Q: A lone tyrosine sits among glutamates and aliphatic side chains at a largely helical site on a tetratricopeptide repeat protein from Cytophagaceae. This is the target: MNRREIILSEIKENPQNPFNYYLLAVEERSSGSITSSIEILYELKLNFPDYHPTYYTLAELLYQSDRNTEATSVAEEGIIKAKDLQLLKVSRELEQLILLND

This is the starting nanobody: QVQLVESGGGLVQAGDSLRLACAASGITSNILSMGWFRQAPGKEREYIARIQVIFGTPYYADSVKGRYTISRDNAKNTAYLQMNSLKPEDTANYYCAASPRLSPLEDASDYEYWGQGTQVTVSS

Computed backbone of the complex, before any changes:
Amino acid sequence: MNRREIILSEIKENPQNPFNYYLLAVEERSSGSITSSIEILYELKLNFPDYHPTYYTLAELLYQSDRNTEATSVAEEGIIKAKDLQLLKVSRELEQLILLND
Amino acid sequence: QVQLVESGGGLVQAGDSLRLACAASGITSNILSMGWFRQAPGKEREYIARIQVIFGTPYYADSVKGRYTISRDNAKNTAYLQMNSLKPEDTANYYCAASPRLSPLEDASDYEYWGQGTQVTVSS
């Protein structure tokens, strides 16, 4: 069973755990399926909005795909979420991501 | 190999409801989307609806929005299309389709697996 199939099995067994959906998005990205990775991350953001790792990875992929306005909007949403969760380092990393792509 | 078998078609009158089922069997672990298309005589296949296997998110064509509902039973690997307020223009052969892709999936070419179709005929 390949890595993608293992992750899909974990999603089936634990559908409430956002980490497994995040792992699937990372796996799709590393295998070259960039559009699929972005789609999964958008669904992850919608269904688990407090799962902060989504925002950086999604924004980064959107910048790399020349979807800059979208990327900045996602990163700004992530900054608000990170501050609400008192994750100041995450908030600063997202701010730096926006500046690097300005 | 994935096999798709549709059921639930038939002859009904305008205003009636029908529920179509699509049972998937074989190696289904790679399927990320299941959907429905229809084809009236002399026309190309028309996208109707799809459902994401992972998140369960449904999507609908504008032509059927508000009248049709797609759902899925993950334990049975079966997608359902509930069709309400049927009109004579809904008369078509309805095809189940499945794809390893998540989105966008409004184009028939995005679907790798197809059923044989089930006929729905709506008389006035």

Numbering each chain sequentially, how do they meet?

A: All structures and binding effects here are computed, not measured. The binder's CDR2 rests I54 against target I11 and Y21, and F55 against target Y21, E43, L44 and N47. Binder Q52 touches target E43, to which binder T57 and Y59 hydrogen-bond. In CDR1, N30 bonds to target R4, while CDR3's L102 lies against target E39 and I40.

Q: Is the first trial's variant, R101->H, a stronger binder than the template, meaning the best design so far?

A: No, it is predicted to be weaker. R101 in CDR3 has no steady target contact, and the variant has no reliable placement, so contacts don't explain the loss.

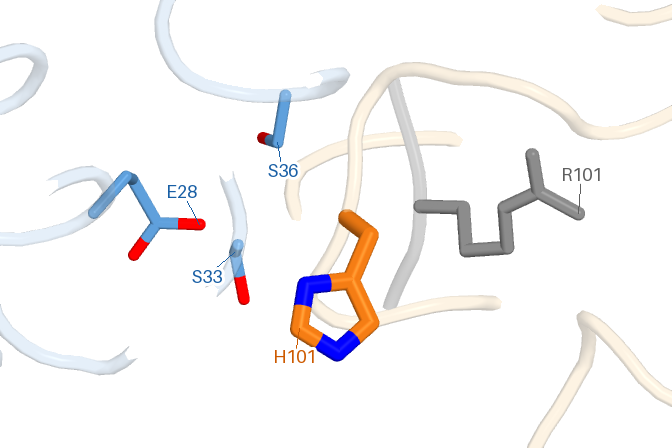
R101->H near target E28, S33 and S36, with the old side chain gray, the new one orange and target residues blue. Throughout, dashed lines are the polar contacts of just the one model drawn; a bond that most other predictions lack is treated as absent in the text.

Q: Does N30->Y favour binding or disfavour it?

A: It disfavours predicted binding. The complex becomes uncertain; perhaps a bulky ring cannot reproduce the small amide's hydrogen bond to target R4.

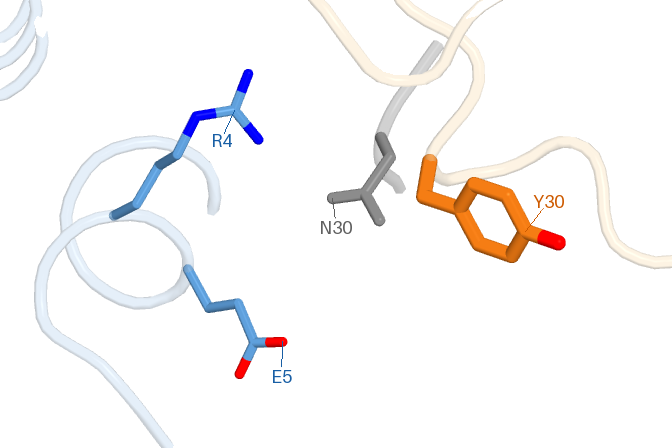
N30->Y near target R4 and E5.

Q: Is F55->K/P104->N neutral for binding?

A: No, it is modelled as detrimental, with no dependable arrangement. Losing the ring beside target Y21 may matter, whereas CDR3's P104 has no steady contact, but this trial cannot separate the mutations.

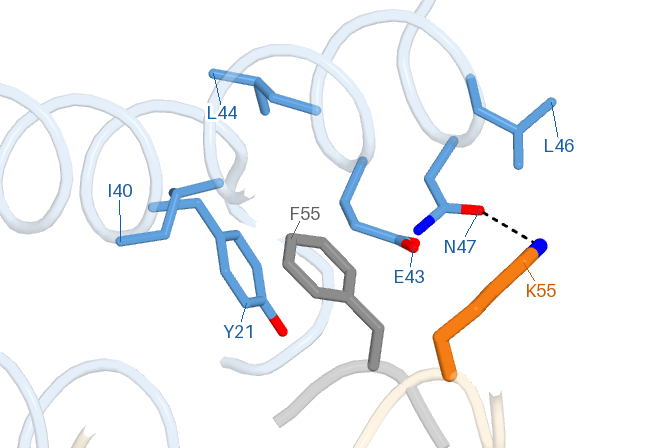
F55->K near target Y21, E43, L44 and N47.

Q: Does S29->Q/S103->G bind more strongly than the template?

A: Yes, in the prediction, and it becomes the template. Binder position 29 only grazes target E5 and L8, before and after. S103 brushes target E39, whereas G103 hydrogen-bonds to it through the backbone, possibly helped by glycine's flexibility. Binder R50 gains a salt bridge to that glutamate, N30 a bond to target E5 and I54 contact with target L24, while F55 leaves target L44.

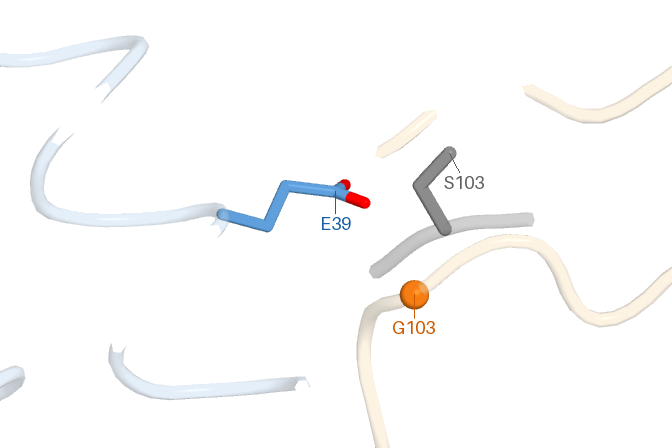
S103->G near target E39.

Q: Does F55->K alone help binding or hinder it?

A: It greatly hinders predicted binding, leaving no credible placement. Charged lysine probably substitutes poorly for a nonpolar ring lying against target Y21, E43 and N47.

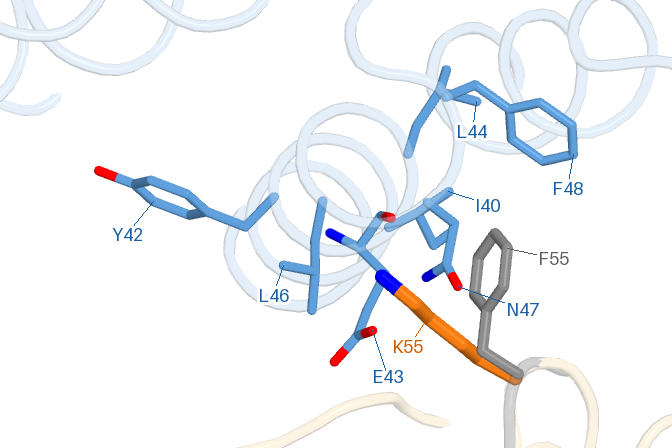
F55->K, overlaid on the earlier design's pose, near target E43, L44 and N47.

Q: Is R50->P/T57->V a neutral change?

A: No, it is computed to be very harmful, and the arrangement is uncertain. These CDR2 mutations remove the charge pairing with target E39 and the hydroxyl at target E43. Proline may also distort the backbone, but neither mutation can be singled out.

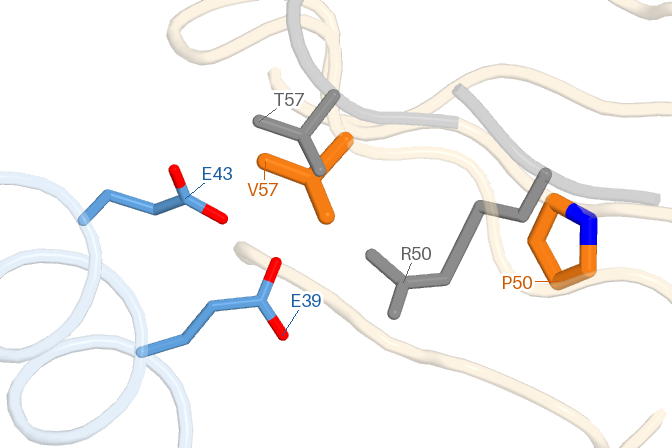
R50->P/T57->V, overlaid on the earlier design's pose, near target E39 and E43.

Q: Is the G103->D variant stronger than the template?

A: No, it is expected to bind more weakly and has no settled position. Aspartate adds bulk and negative charge where glycine's backbone bonds to target E39, so repulsion is plausible.

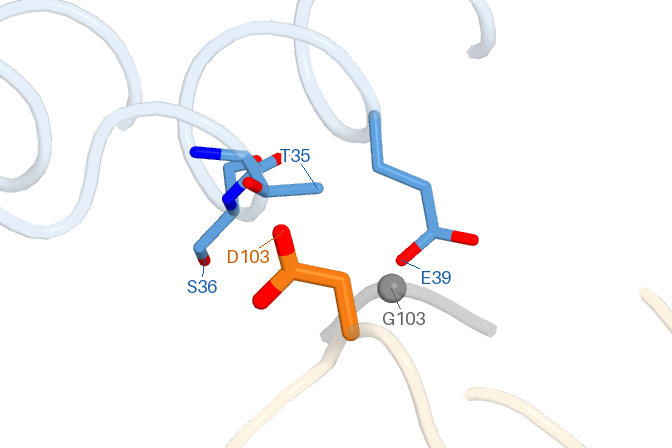
G103->D near target T35, S36 and E39.

Q: Does F55->V favour binding or disfavour it?

A: It strongly disfavours modelled binding, with no trustworthy complex. Valine is nonpolar, but probably too short to reach target Y21 as phenylalanine does.

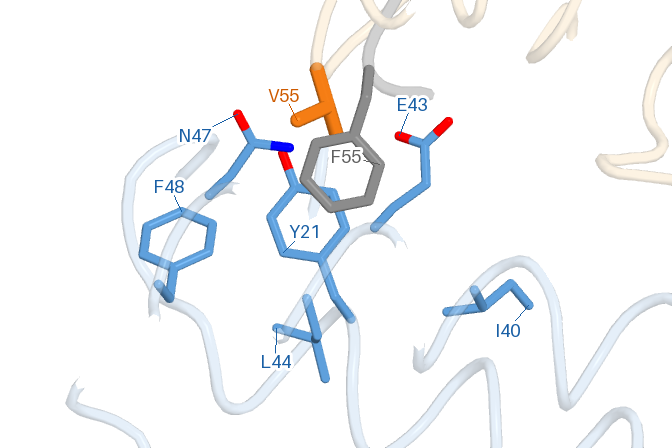
F55->V near target Y21, E43 and N47.

Q: Is F55->M neutral for binding?

A: Yes, about neutral in the prediction, so F55 stays. Methionine keeps contact with target Y21 and E43, though not N47, suggesting that a long nonpolar chain can replace the ring. Elsewhere, binder Q52 gains a bond to target E43, while N30 loses its bonds to target R4 and E5.

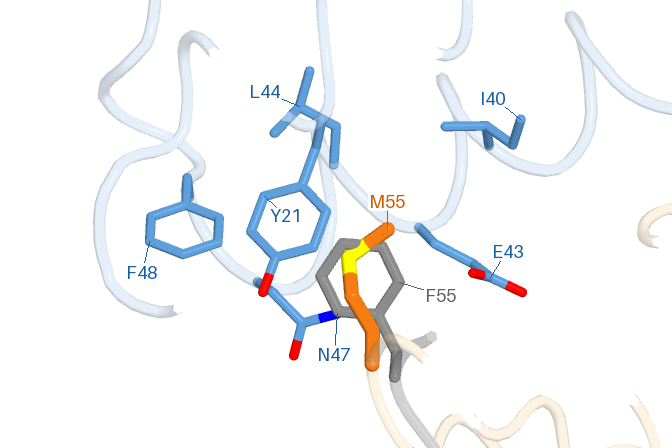
F55->M near target Y21, E43 and N47.

Q: Does I54->E make a stronger binder?

A: No, it is predicted to be far weaker and cannot be placed reliably. Isoleucine nestles against target Y21 and L24, a nonpolar patch where burying a charge is probably costly.

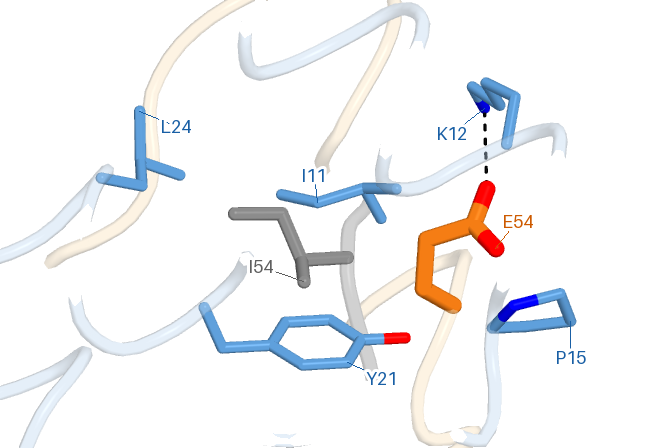
I54->E near target I11, Y21 and L24.

Q: Does L102->I help binding or hinder it?

A: Neither, the prediction suggests, and L102 stays. Both isomers cover target E39 and I40, while leucine's packing against target S36 gives way to a backbone hydrogen bond. New contacts from binder G103 and P104 may offset losses at N30 and I54.

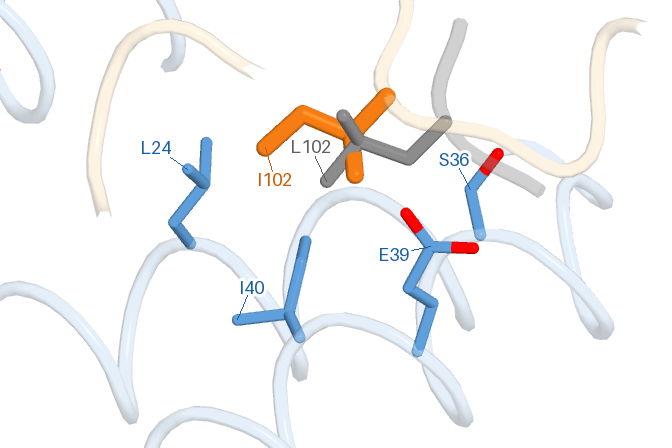
L102->I near target S36, E39 and I40.

Q: Is R101->H neutral on the current template?

A: No, it is computed to be beneficial and is carried forward. Where arginine has no steady partner, histidine hydrogen-bonds to target E28. Binder Q52 and G103 gain bonds to target E43 and T35, respectively. The same mutation hurts the starting design, so S29->Q/S103->G may position the loop to accommodate it.

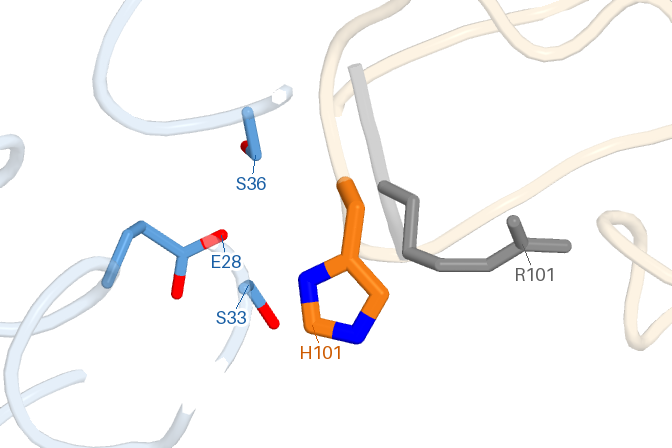
R101->H near target E28, S33 and S36.

Q: Is the L102->F variant stronger than the template?

A: No, modelled binding is weaker. Phenylalanine retains target I40 but loses contact with E39 and the backbone bond to S36. The larger ring may push CDR3 out of position.

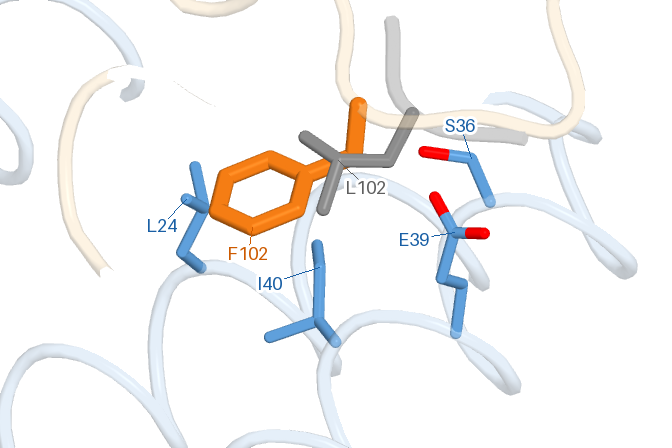
L102->F near target S36, E39 and I40.

Q: Does L32->N favour binding or disfavour it?

A: It heavily disfavours predicted binding, leaving the placement doubtful. L32 in CDR1 only skims target R4, L8 and L24, so direct contacts hardly explain this. Its nonpolar bulk may support the binder's loops.

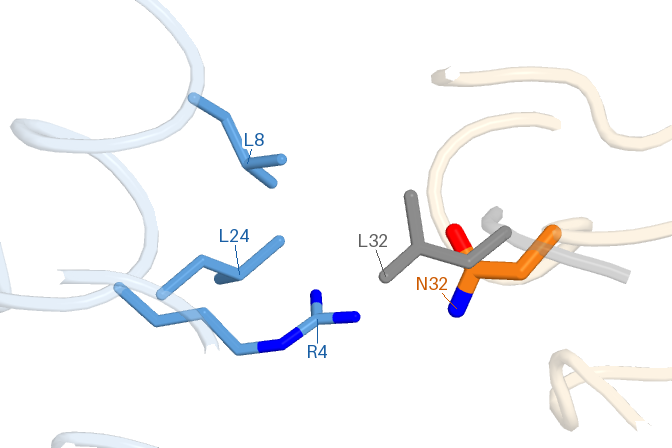
L32->N near target R4, L8 and L24.

Q: Is Q52->N a neutral change?

A: No, it improves computed binding and joins the template. The shorter amide hydrogen-bonds to target E39 instead of E43, and binder Y59 switches likewise. Gathering donors around that carboxylate may outweigh losing the bond from binder G103 to target T35.

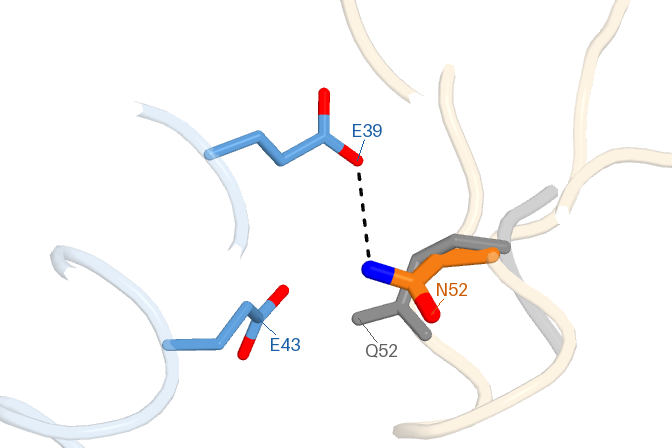
Q52->N near target E39 and E43.

Q: Does the reversion Q29->S make a stronger binder?

A: No, it is predicted to be equivalent, and Q29 stays. Either residue just grazes target L8. This suggests S103->G supplies the earlier pair's benefit, although the template now differs.

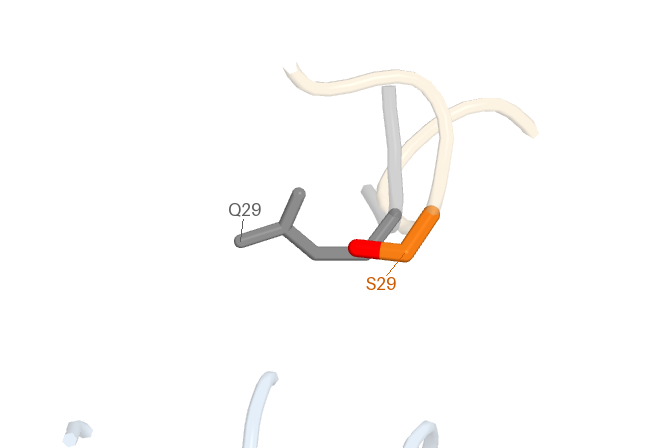
Q29->S, with no target residue close enough to draw.

Q: Does T57->Y help binding or hinder it?

A: It greatly hinders modelled binding. Tyrosine trades threonine's hydrogen bond to target E43 for one to N47, and leans against target E43 and L46. Binder Y59 also regains its bond to target E43. These contacts don't explain so large a loss, though the position may need something small.

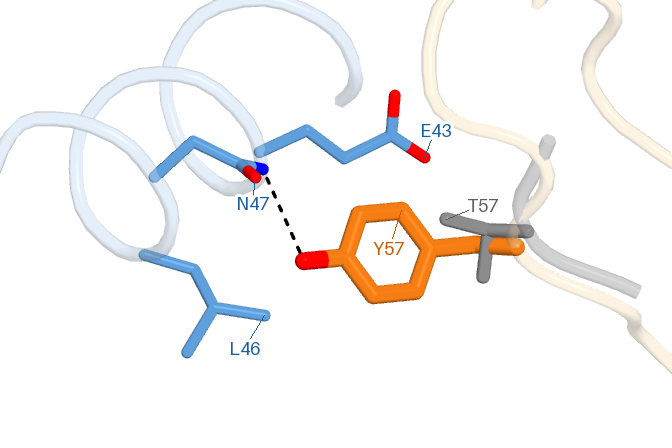
T57->Y near target E43, L46 and N47.

Q: Is R50->Y/T57->V neutral for binding?

A: No, it is predicted to be very detrimental, with no reliable complex. The groups bonding to target E39 and E43 are removed again, this time without introducing proline. That hints that the polar contacts matter, without showing which matters more.

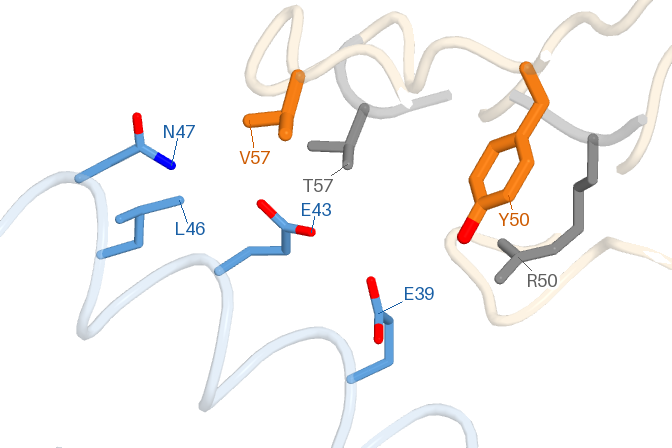
R50->Y/T57->V near target E39, E43, L46 and N47.

Q: Is the M34->L variant stronger than the template?

A: No, computed binding is about equal, so M34 stays. Neither side chain at this CDR1 position steadily touches the target, which may explain the tolerance.

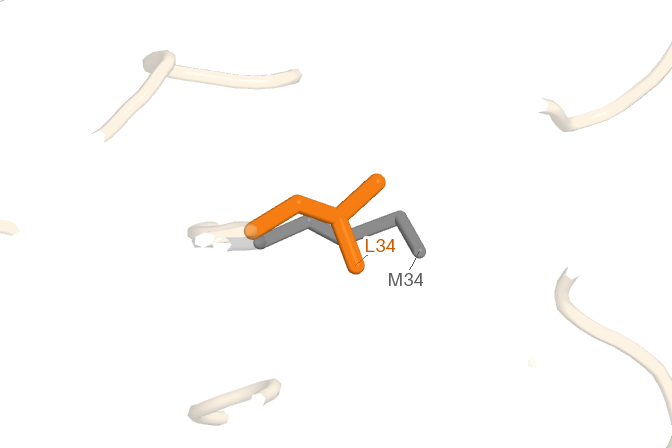
M34->L, with no target residue close enough to draw.

Q: Which design is best overall?

A: The one carrying S29->Q/Q52->N/R101->H/S103->G. Its predicted binding is far better than the starting design's, with moderate confidence in the interface. Its sequence is: QVQLVESGGGLVQAGDSLRLACAASGITQNILSMGWFRQAPGKEREYIARINVIFGTPYYADSVKGRYTISRDNAKNTAYLQMNSLKPEDTANYYCAASPHLGPLEDASDYEYWGQGTQVTVSS

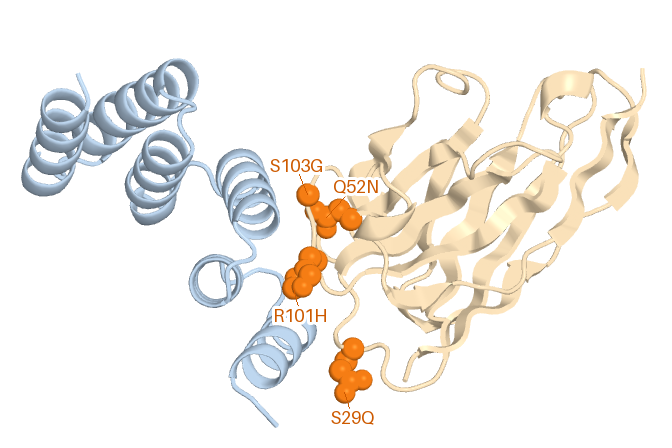
The final complex, with the target pale blue, the binder pale orange and side chains differing from the start as orange spheres.

Q: What does this target want from a binder?

A: The predictions favour polar partners for its glutamates. Target E39 takes a salt bridge from binder R50 and hydrogen bonds from N52, Y59 and the G103 backbone. Target E43 pairs with the small hydroxyl-bearing binder residue T57. Target E28 and S33 bond to binder H101, whose benefit depends on the surrounding sequence.

They also favour nonpolar cover: binder I54 and phenylalanine or methionine at 55 against target Y21, and leucine or isoleucine at 102 against target I40. In the binder, they argue against acids at 54 or 103, lysine or valine at 55, bulky rings at 30, 57 or 102, asparagine at 32, and replacing R50 and T57 together.